Student: What is the target, and where does the binder sit?

Tutor: The target is alpha-ribazole phosphatase from Roseburia. The binder, a nanobody, is modelled against a site made of helices, their adjoining loops and a strand near the C-terminus. Every structure and binding outcome here comes from computation, not measurement.

Student: The target sequence is: MKVYLMRHGETDYNKKGLIQGTLDIPLNEFGLELAEKTKEGFKKEGLTFDYCYCSPLIRARQTAEIILRGTDTPLSYDERIREMNFGEGEGQKLADLSWNPALKNIDALFHAPEQYRATEQGESYEALLARVEDFLKHEIFPLEEKMKRVLICCHGGIIRAFLAYIKGLEIKDFWNSHQPNCSVNILEVKNQKIRILEEHKIYYTLPEEKKGSIL

The starting nanobody is: QVQLVESGGGSVQPGESLRLSCQASGRLVDFYSVAWYRQAPGKQRELVARIHRSGIMVYGDSAWGRFTISRDNTRNTVYLQMTSLNVEDTAVYYCNGKRIIDEATLRTESYWGRGTQVTVSS

A model of the two together, with the target as the first chain:
Amino acid sequence: MKVYLMRHGETDYNKKGLIQGTLDIPLNEFGLELAEKTKEGFKKEGLTFDYCYCSPLIRARQTAEIILRGTDTPLSYDERIREMNFGEGEGQKLADLSWNPALKNIDALFHAPEQYRATEQGESYEALLARVEDFLKHEIFPLEEKMKRVLICCHGGIIRAFLAYIKGLEIKDFWNSHQPNCSVNILEVKNQKIRILEEHKIYYTLPEEKKGSIL
Amino acid sequence: QVQLVESGGGSVQPGESLRLSCQASGRLVDFYSVAWYRQAPGKQRELVARIHRSGIMVYGDSAWGRFTISRDNTRNTVYLQMTSLNVEDTAVYYCNGKRIIDEATLRTESYWGRGTQVTVSS
């Protein structure tokens, strides 16, 4: 079975460098366009999906709705694949982390991950990876004999958690993976085994001036 | 201190099988994951297979379809069953264990065995 792990399209928070997490920010106009171009790219490659898991956050829902428009692909929402809760960092600028002492812990989350300690408002790396493990074990592996291609539409942080879990990355390297909006990571699941086939694949063409962001 | 000791390496012909063992001096269940890595001369160390405490198994491309990782928590041992060996499988095979040492930060500590040589030649 192949699993297509996709990041949602662009939001205004992505464009402005604002931390989103659990904030329910919709796609911007460019984000809608990226999802449409990604759908066209899937069609050109003859890709169809037997099932879709989607984060309940609106930016992932809007992306999945565009990708699956005109198909009979069943879709379910799953809380385990929603974005990391960044706690007191949500709504803050990434650029403010380096100088604002009130955001020192969130600065550590992104720039010194092994020093990050989650508050009651936020989520630890342990809790994030536990959600990934639980989702793989109870949703993905049981589908292996039933499905050929599964789409997972979610977020930049949770995608990095899937990859870090599978690769066995040290937590200090958690944010090193490049994950553009509407990028796809392809996994293979067979005989209770998992591997990564491809990372951050793009099915659309962008102007070269655009660069990926951490979030 | 926890130690990991590999055994079961040796010389075999192409198409033959070997079973490697990694025995922990402490409890195997205290590891978040246990993995086999290999390093051929002049190459970078690569993942062969990993087993997580949950039982989820991850395989590198070189091991896919040929190798199987398993564990016996009562013997504190992780196994690598290698089948259909070829010359490209010649390497030193290392056992690696990871423990979570700080739950709040998810810091891990890695424990490496000294390795066991596998040689495949006709």

Residues are numbered sequentially along each chain, not by an antibody scheme. What does the first step, R50Y in CDR2, do?

Tutor: The binder's Arg50 hydrogen-bonds to the target backbone at Ile166 and Lys167. Tyrosine brings a large predicted loss, and the nanobody can no longer be placed reliably. Arginine's long side chain suits backbone carbonyls, which tyrosine probably cannot engage in the same way.

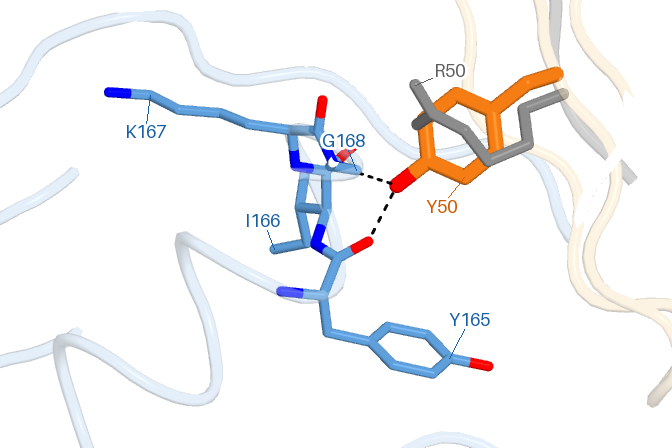
R50Y beside target Ile166 and Lys167, with the old side chain gray, the new one orange and target residues blue. These views use one predicted model apiece and draw its polar contacts as dashes; the discussion ignores those that don't recur across predictions.

Student: What about L106F in CDR3?

Tutor: Leu106 rests against the target's Tyr125, Glu126, Leu129 and Ile171. The predicted gain is large, and this becomes the running best. Phe106 contacts target Glu126 and Leu129, while binder Ser54 adds a backbone hydrogen bond to target Lys137. The ring may fill this largely hydrophobic patch better, though its contacts alone don't explain the gain.

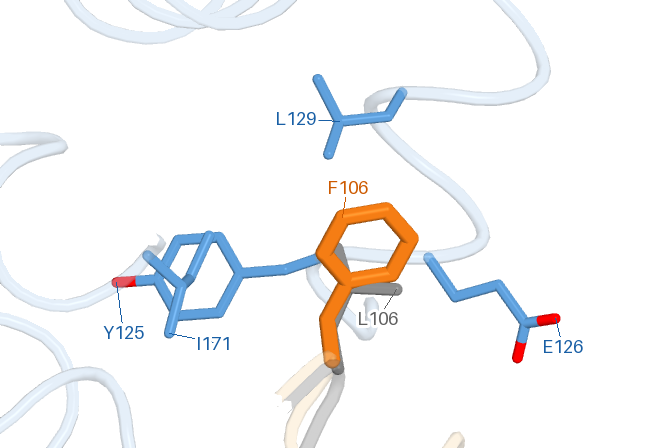
L106F among target Tyr125, Glu126, Leu129 and Ile171.

Student: With Phe106 carried forward, how does H52Y in CDR2 fare?

Tutor: His52 lies against target Tyr165 and hydrogen-bonds to its backbone. The mutation is predicted to be deleterious. Tyr52 keeps those interactions, so the contacts give no clear cause; perhaps the larger ring fits less comfortably.

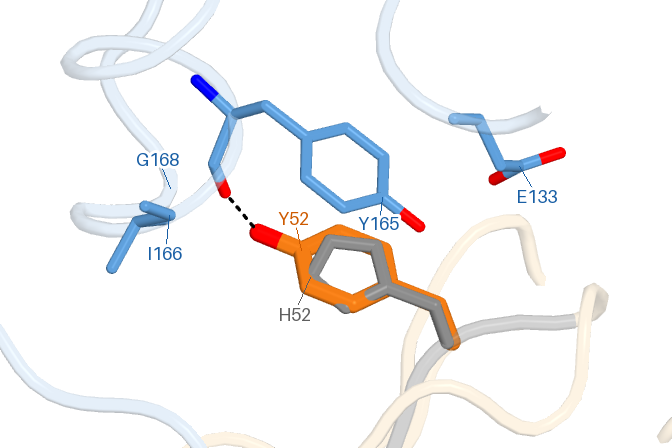
H52Y near target Glu133, Tyr165, Ile166 and Gly168.

Student: And A104K in CDR3?

Tutor: Ala104 only grazes the target's Tyr116, Arg117 and Ser124. The predicted effect is negative, so alanine stays. Lys104 lies against Arg117, and bringing positive charges together may cost more than the contact repays.

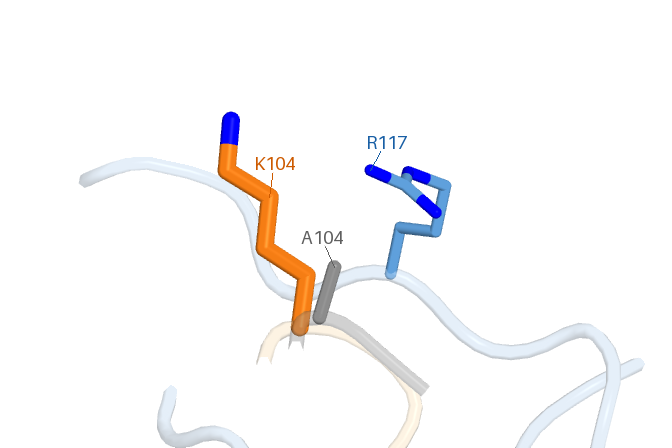
A104K beside target Arg117.

Student: What happens with R50E?

Tutor: Arg50 still bonds to the backbone of target Ile166 and Lys167. Glutamate is predicted to destabilize the complex greatly, leaving no dependable binding arrangement. A carboxylate cannot donate hydrogen bonds to carbonyls, so, as with tyrosine, the likely problem is losing what arginine supplies.

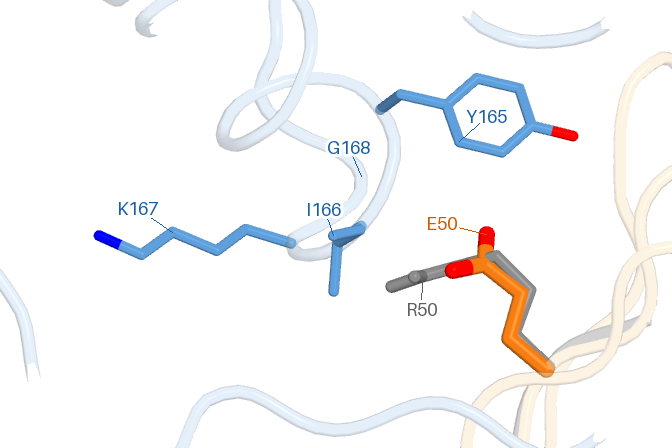
R50E overlaid on the earlier design's pose, near target Ile166, Lys167 and Gly168.

Student: How about H52W?

Tutor: This replaces the histidine that touches target Tyr165 and bonds to its backbone. A large predicted loss follows, and the nanobody's placement becomes uncertain. Tryptophan is bulkier than tyrosine and fares worse, which suggests that room here is limited.

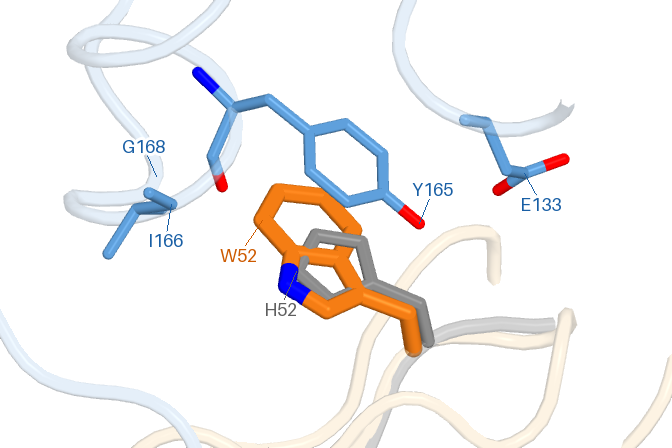
H52W with target Glu133, Tyr165, Ile166 and Gly168.

Student: The next step is E103R in CDR3. What changes?

Tutor: The binder's Glu103 sits against the target's Glu126, negative beside negative. Arginine is predicted to be beneficial and joins Phe106 in the running best. Arg103 keeps the contact and forms a salt bridge with Glu126, while binder Phe106 now reaches target Ile171. Turning repulsion into attraction is the likely reason.

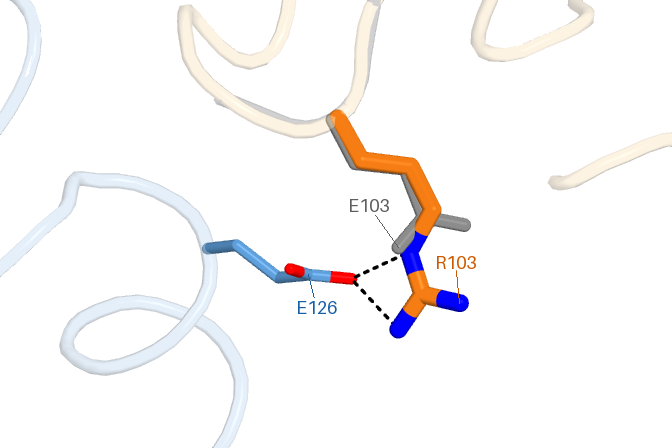
E103R beside target Glu126.

Student: What does M57E do in CDR2?

Tutor: Met57 touches target Gln192, and its backbone pairs with that of target Ile194. The predicted effect is positive, so Glu57 is carried forward too. The backbone pairing survives, but the Gln192 contact goes.

Elsewhere, binder Thr68 replaces the backbone of binder Phe67 as a hydrogen-bond partner for target Lys193. Binder Arg50 trades its bond to target Ile166 for contact with Gly168, binder Phe106 meets target Tyr125, and binder Ile56 leaves target Glu133. A negative charge may suit the neighborhood of Lys193, but no salt bridge appears, and the cause remains uncertain.

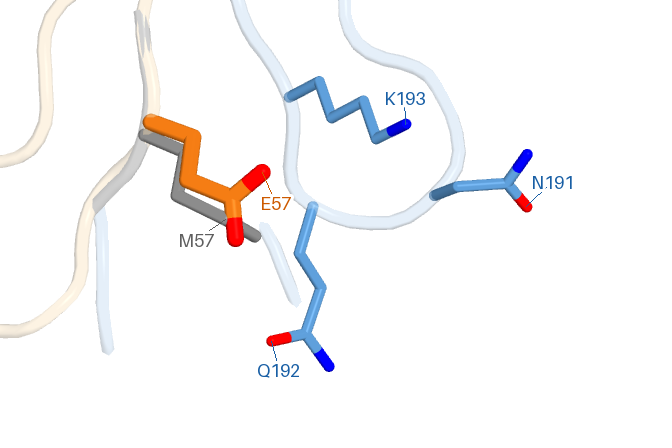
M57E near target Asn191, Gln192 and Lys193.

Student: On that design, what comes of D102W in CDR3?

Tutor: Asp102 forms a salt bridge with target Arg117. Tryptophan is predicted to be strongly deleterious. It scarcely reaches Arg117, and the binder's Ala104 and Arg107 lose their contacts with target Arg117 and Glu114, respectively. The salt bridge probably helps hold this stretch of loop against the target.

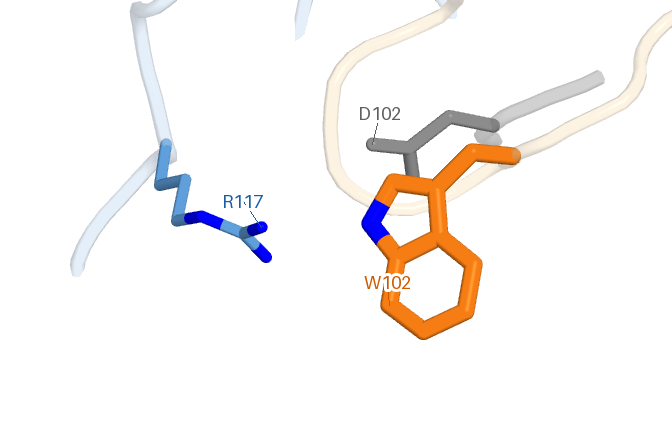
D102W beside target Arg117.

Student: And D102P?

Tutor: Again the starting point is aspartate paired with target Arg117, and again the predicted loss is large. Pro102 makes no consistent contact with the target. Binder Arg103 loses its contact and salt bridge with target Glu126, and binder Thr68 its bond to target Lys193, although binder Lys98 gains a salt bridge with target Glu170. Both replacements remove the negative charge, a likely shared cause, and proline may also reshape the loop.

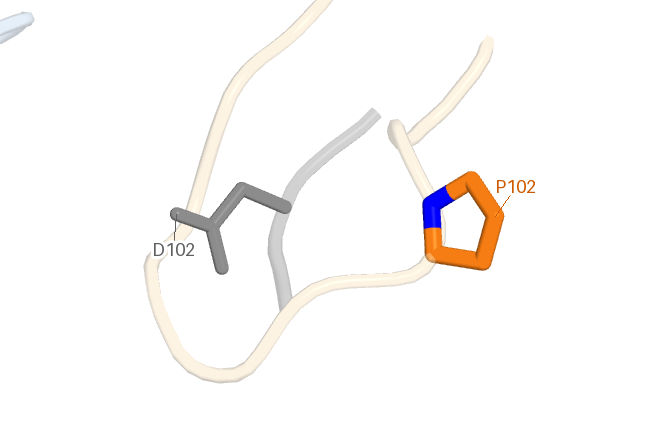
D102P with the old binder overlaid on the new pose, and no target residue close enough to draw.

Student: Back in CDR2, what about Y59R?

Tutor: Tyr59 lies along target Lys193 and pairs its backbone with target Ile194. The mutation is predicted to destabilize the complex severely. Arg59 retains those interactions but puts a positive charge close to Lys193, so repulsion is the likely cause. Binder Thr68 also loses its bond to that lysine. Meanwhile, binder Arg50 shifts from target Gly168 back to Ile166, and binder Ile56 regains contact with target Glu133.

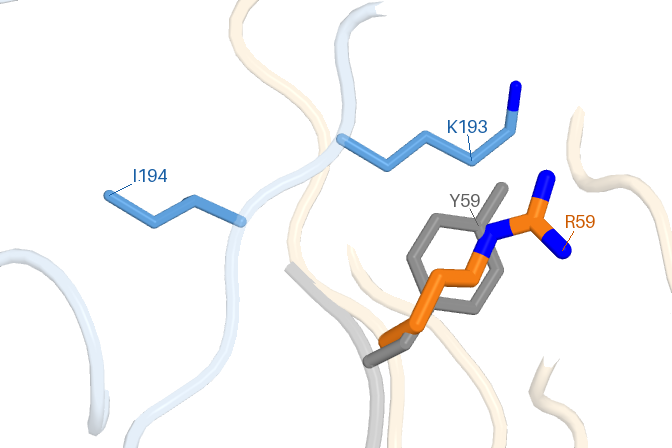
Y59R alongside target Lys193 and Ile194.

Student: How does S54Y fare in the same CDR?

Tutor: Ser54 nestles against target Glu133 and hydrogen-bonds to it and to target Tyr165. The result is a predicted loss. Tyr54 still touches Glu133, but the hydrogen bonds disappear, presumably because its hydroxyl sits much farther from the backbone than serine's.

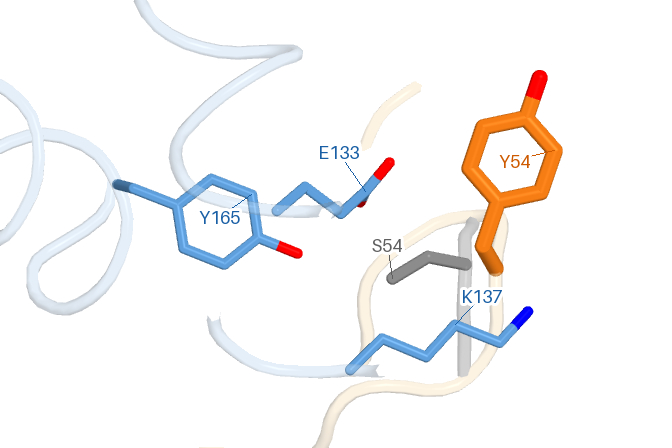
S54Y near target Glu133, Lys137 and Tyr165.

Student: What follows from T108K in CDR3?

Tutor: In the running best, Thr108 only brushes target Glu170. Lysine's predicted effect is negative. Lys108 hydrogen-bonds to the backbone of target Leu169, binder Lys98 gains a salt bridge with Glu170, and binder Arg50 exchanges contact with target Gly168 for a bond to Ile166. These contacts don't explain the loss: added polar interactions need not improve a prediction.

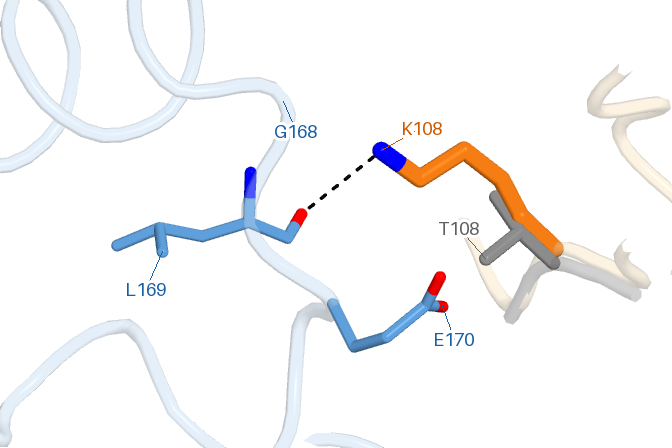
T108K beside target Gly168, Leu169 and Glu170.

Student: And S110P, farther along that loop?

Tutor: Ser110 has only marginal contact with target Glu170. Proline is predicted to be about neutral, and the running best keeps serine. Pro110 is just as peripheral, which may explain the tolerance, although binder Arg103 no longer lies closely against target Glu126.

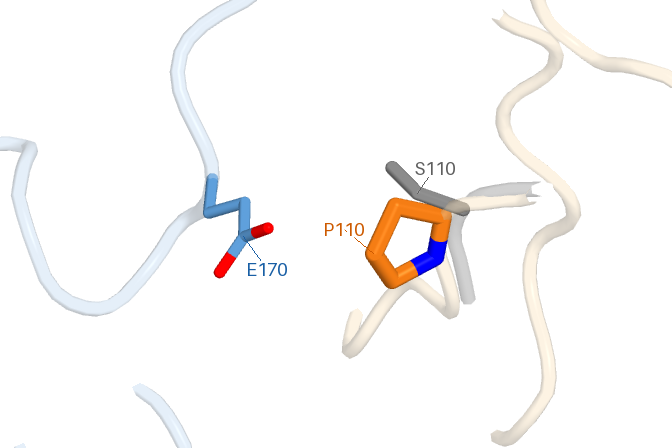
S110P near target Glu170.

Student: What does R50D do?

Tutor: Arg50 now bonds to the backbone of target Lys167 and rests against Gly168. Aspartate gives a large predicted loss, with no trustworthy placement of the nanobody. Like tyrosine and glutamate, it probably cannot reproduce arginine's combination of reach, positive charge and hydrogen-bond donors.

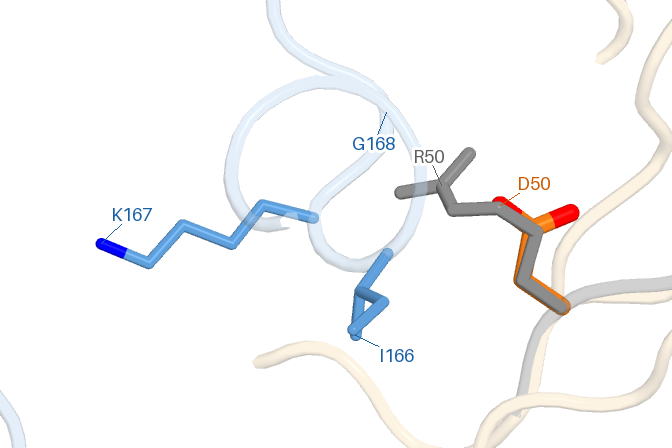
R50D overlaid on the earlier design's pose, near target Ile166, Lys167 and Gly168.

Student: Which design comes out best overall?

Tutor: The one carrying L106F, E103R and M57E. It shows a large predicted gain over the start, and its interface is modelled with confidence.

Its sequence is: QVQLVESGGGSVQPGESLRLSCQASGRLVDFYSVAWYRQAPGKQRELVARIHRSGIEVYGDSAWGRFTISRDNTRNTVYLQMTSLNVEDTAVYYCNGKRIIDRATFRTESYWGRGTQVTVSS

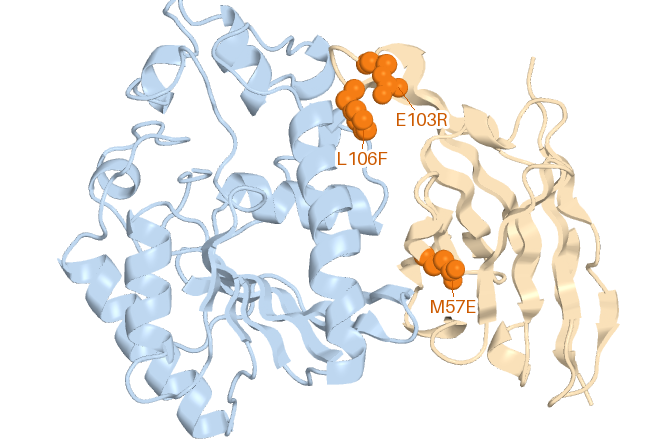
The whole final complex, with the target pale blue, the binder pale orange and the side chains from M57E, E103R and L106F as orange spheres.

Student: So what does this target want from a binder?

Tutor: In CDR3, the predictions favor phenylalanine at 106 on the hydrophobic patch around target Leu129, together with matched charges: Asp102 opposite target Arg117, and Arg103 opposite target Glu126.

In CDR2, they favor Arg50 donating to the target backbone, histidine over larger rings at 52, and a small hydrogen-bonding serine at 54. Glu57 and Tyr59 are preferred where the binder's backbone pairs with target Ile194. The framework also takes part, with Trp64 lying across that strand region and Asp61 pairing with target Arg195, though no step tests either.

The predictions argue against replacing Arg50 or Asp102, adding bulk at 52 or 54, and introducing lysine at 108. They also favor keeping positive side chains out of binder positions 59 and 104, which face the target's Lys193 and Arg117.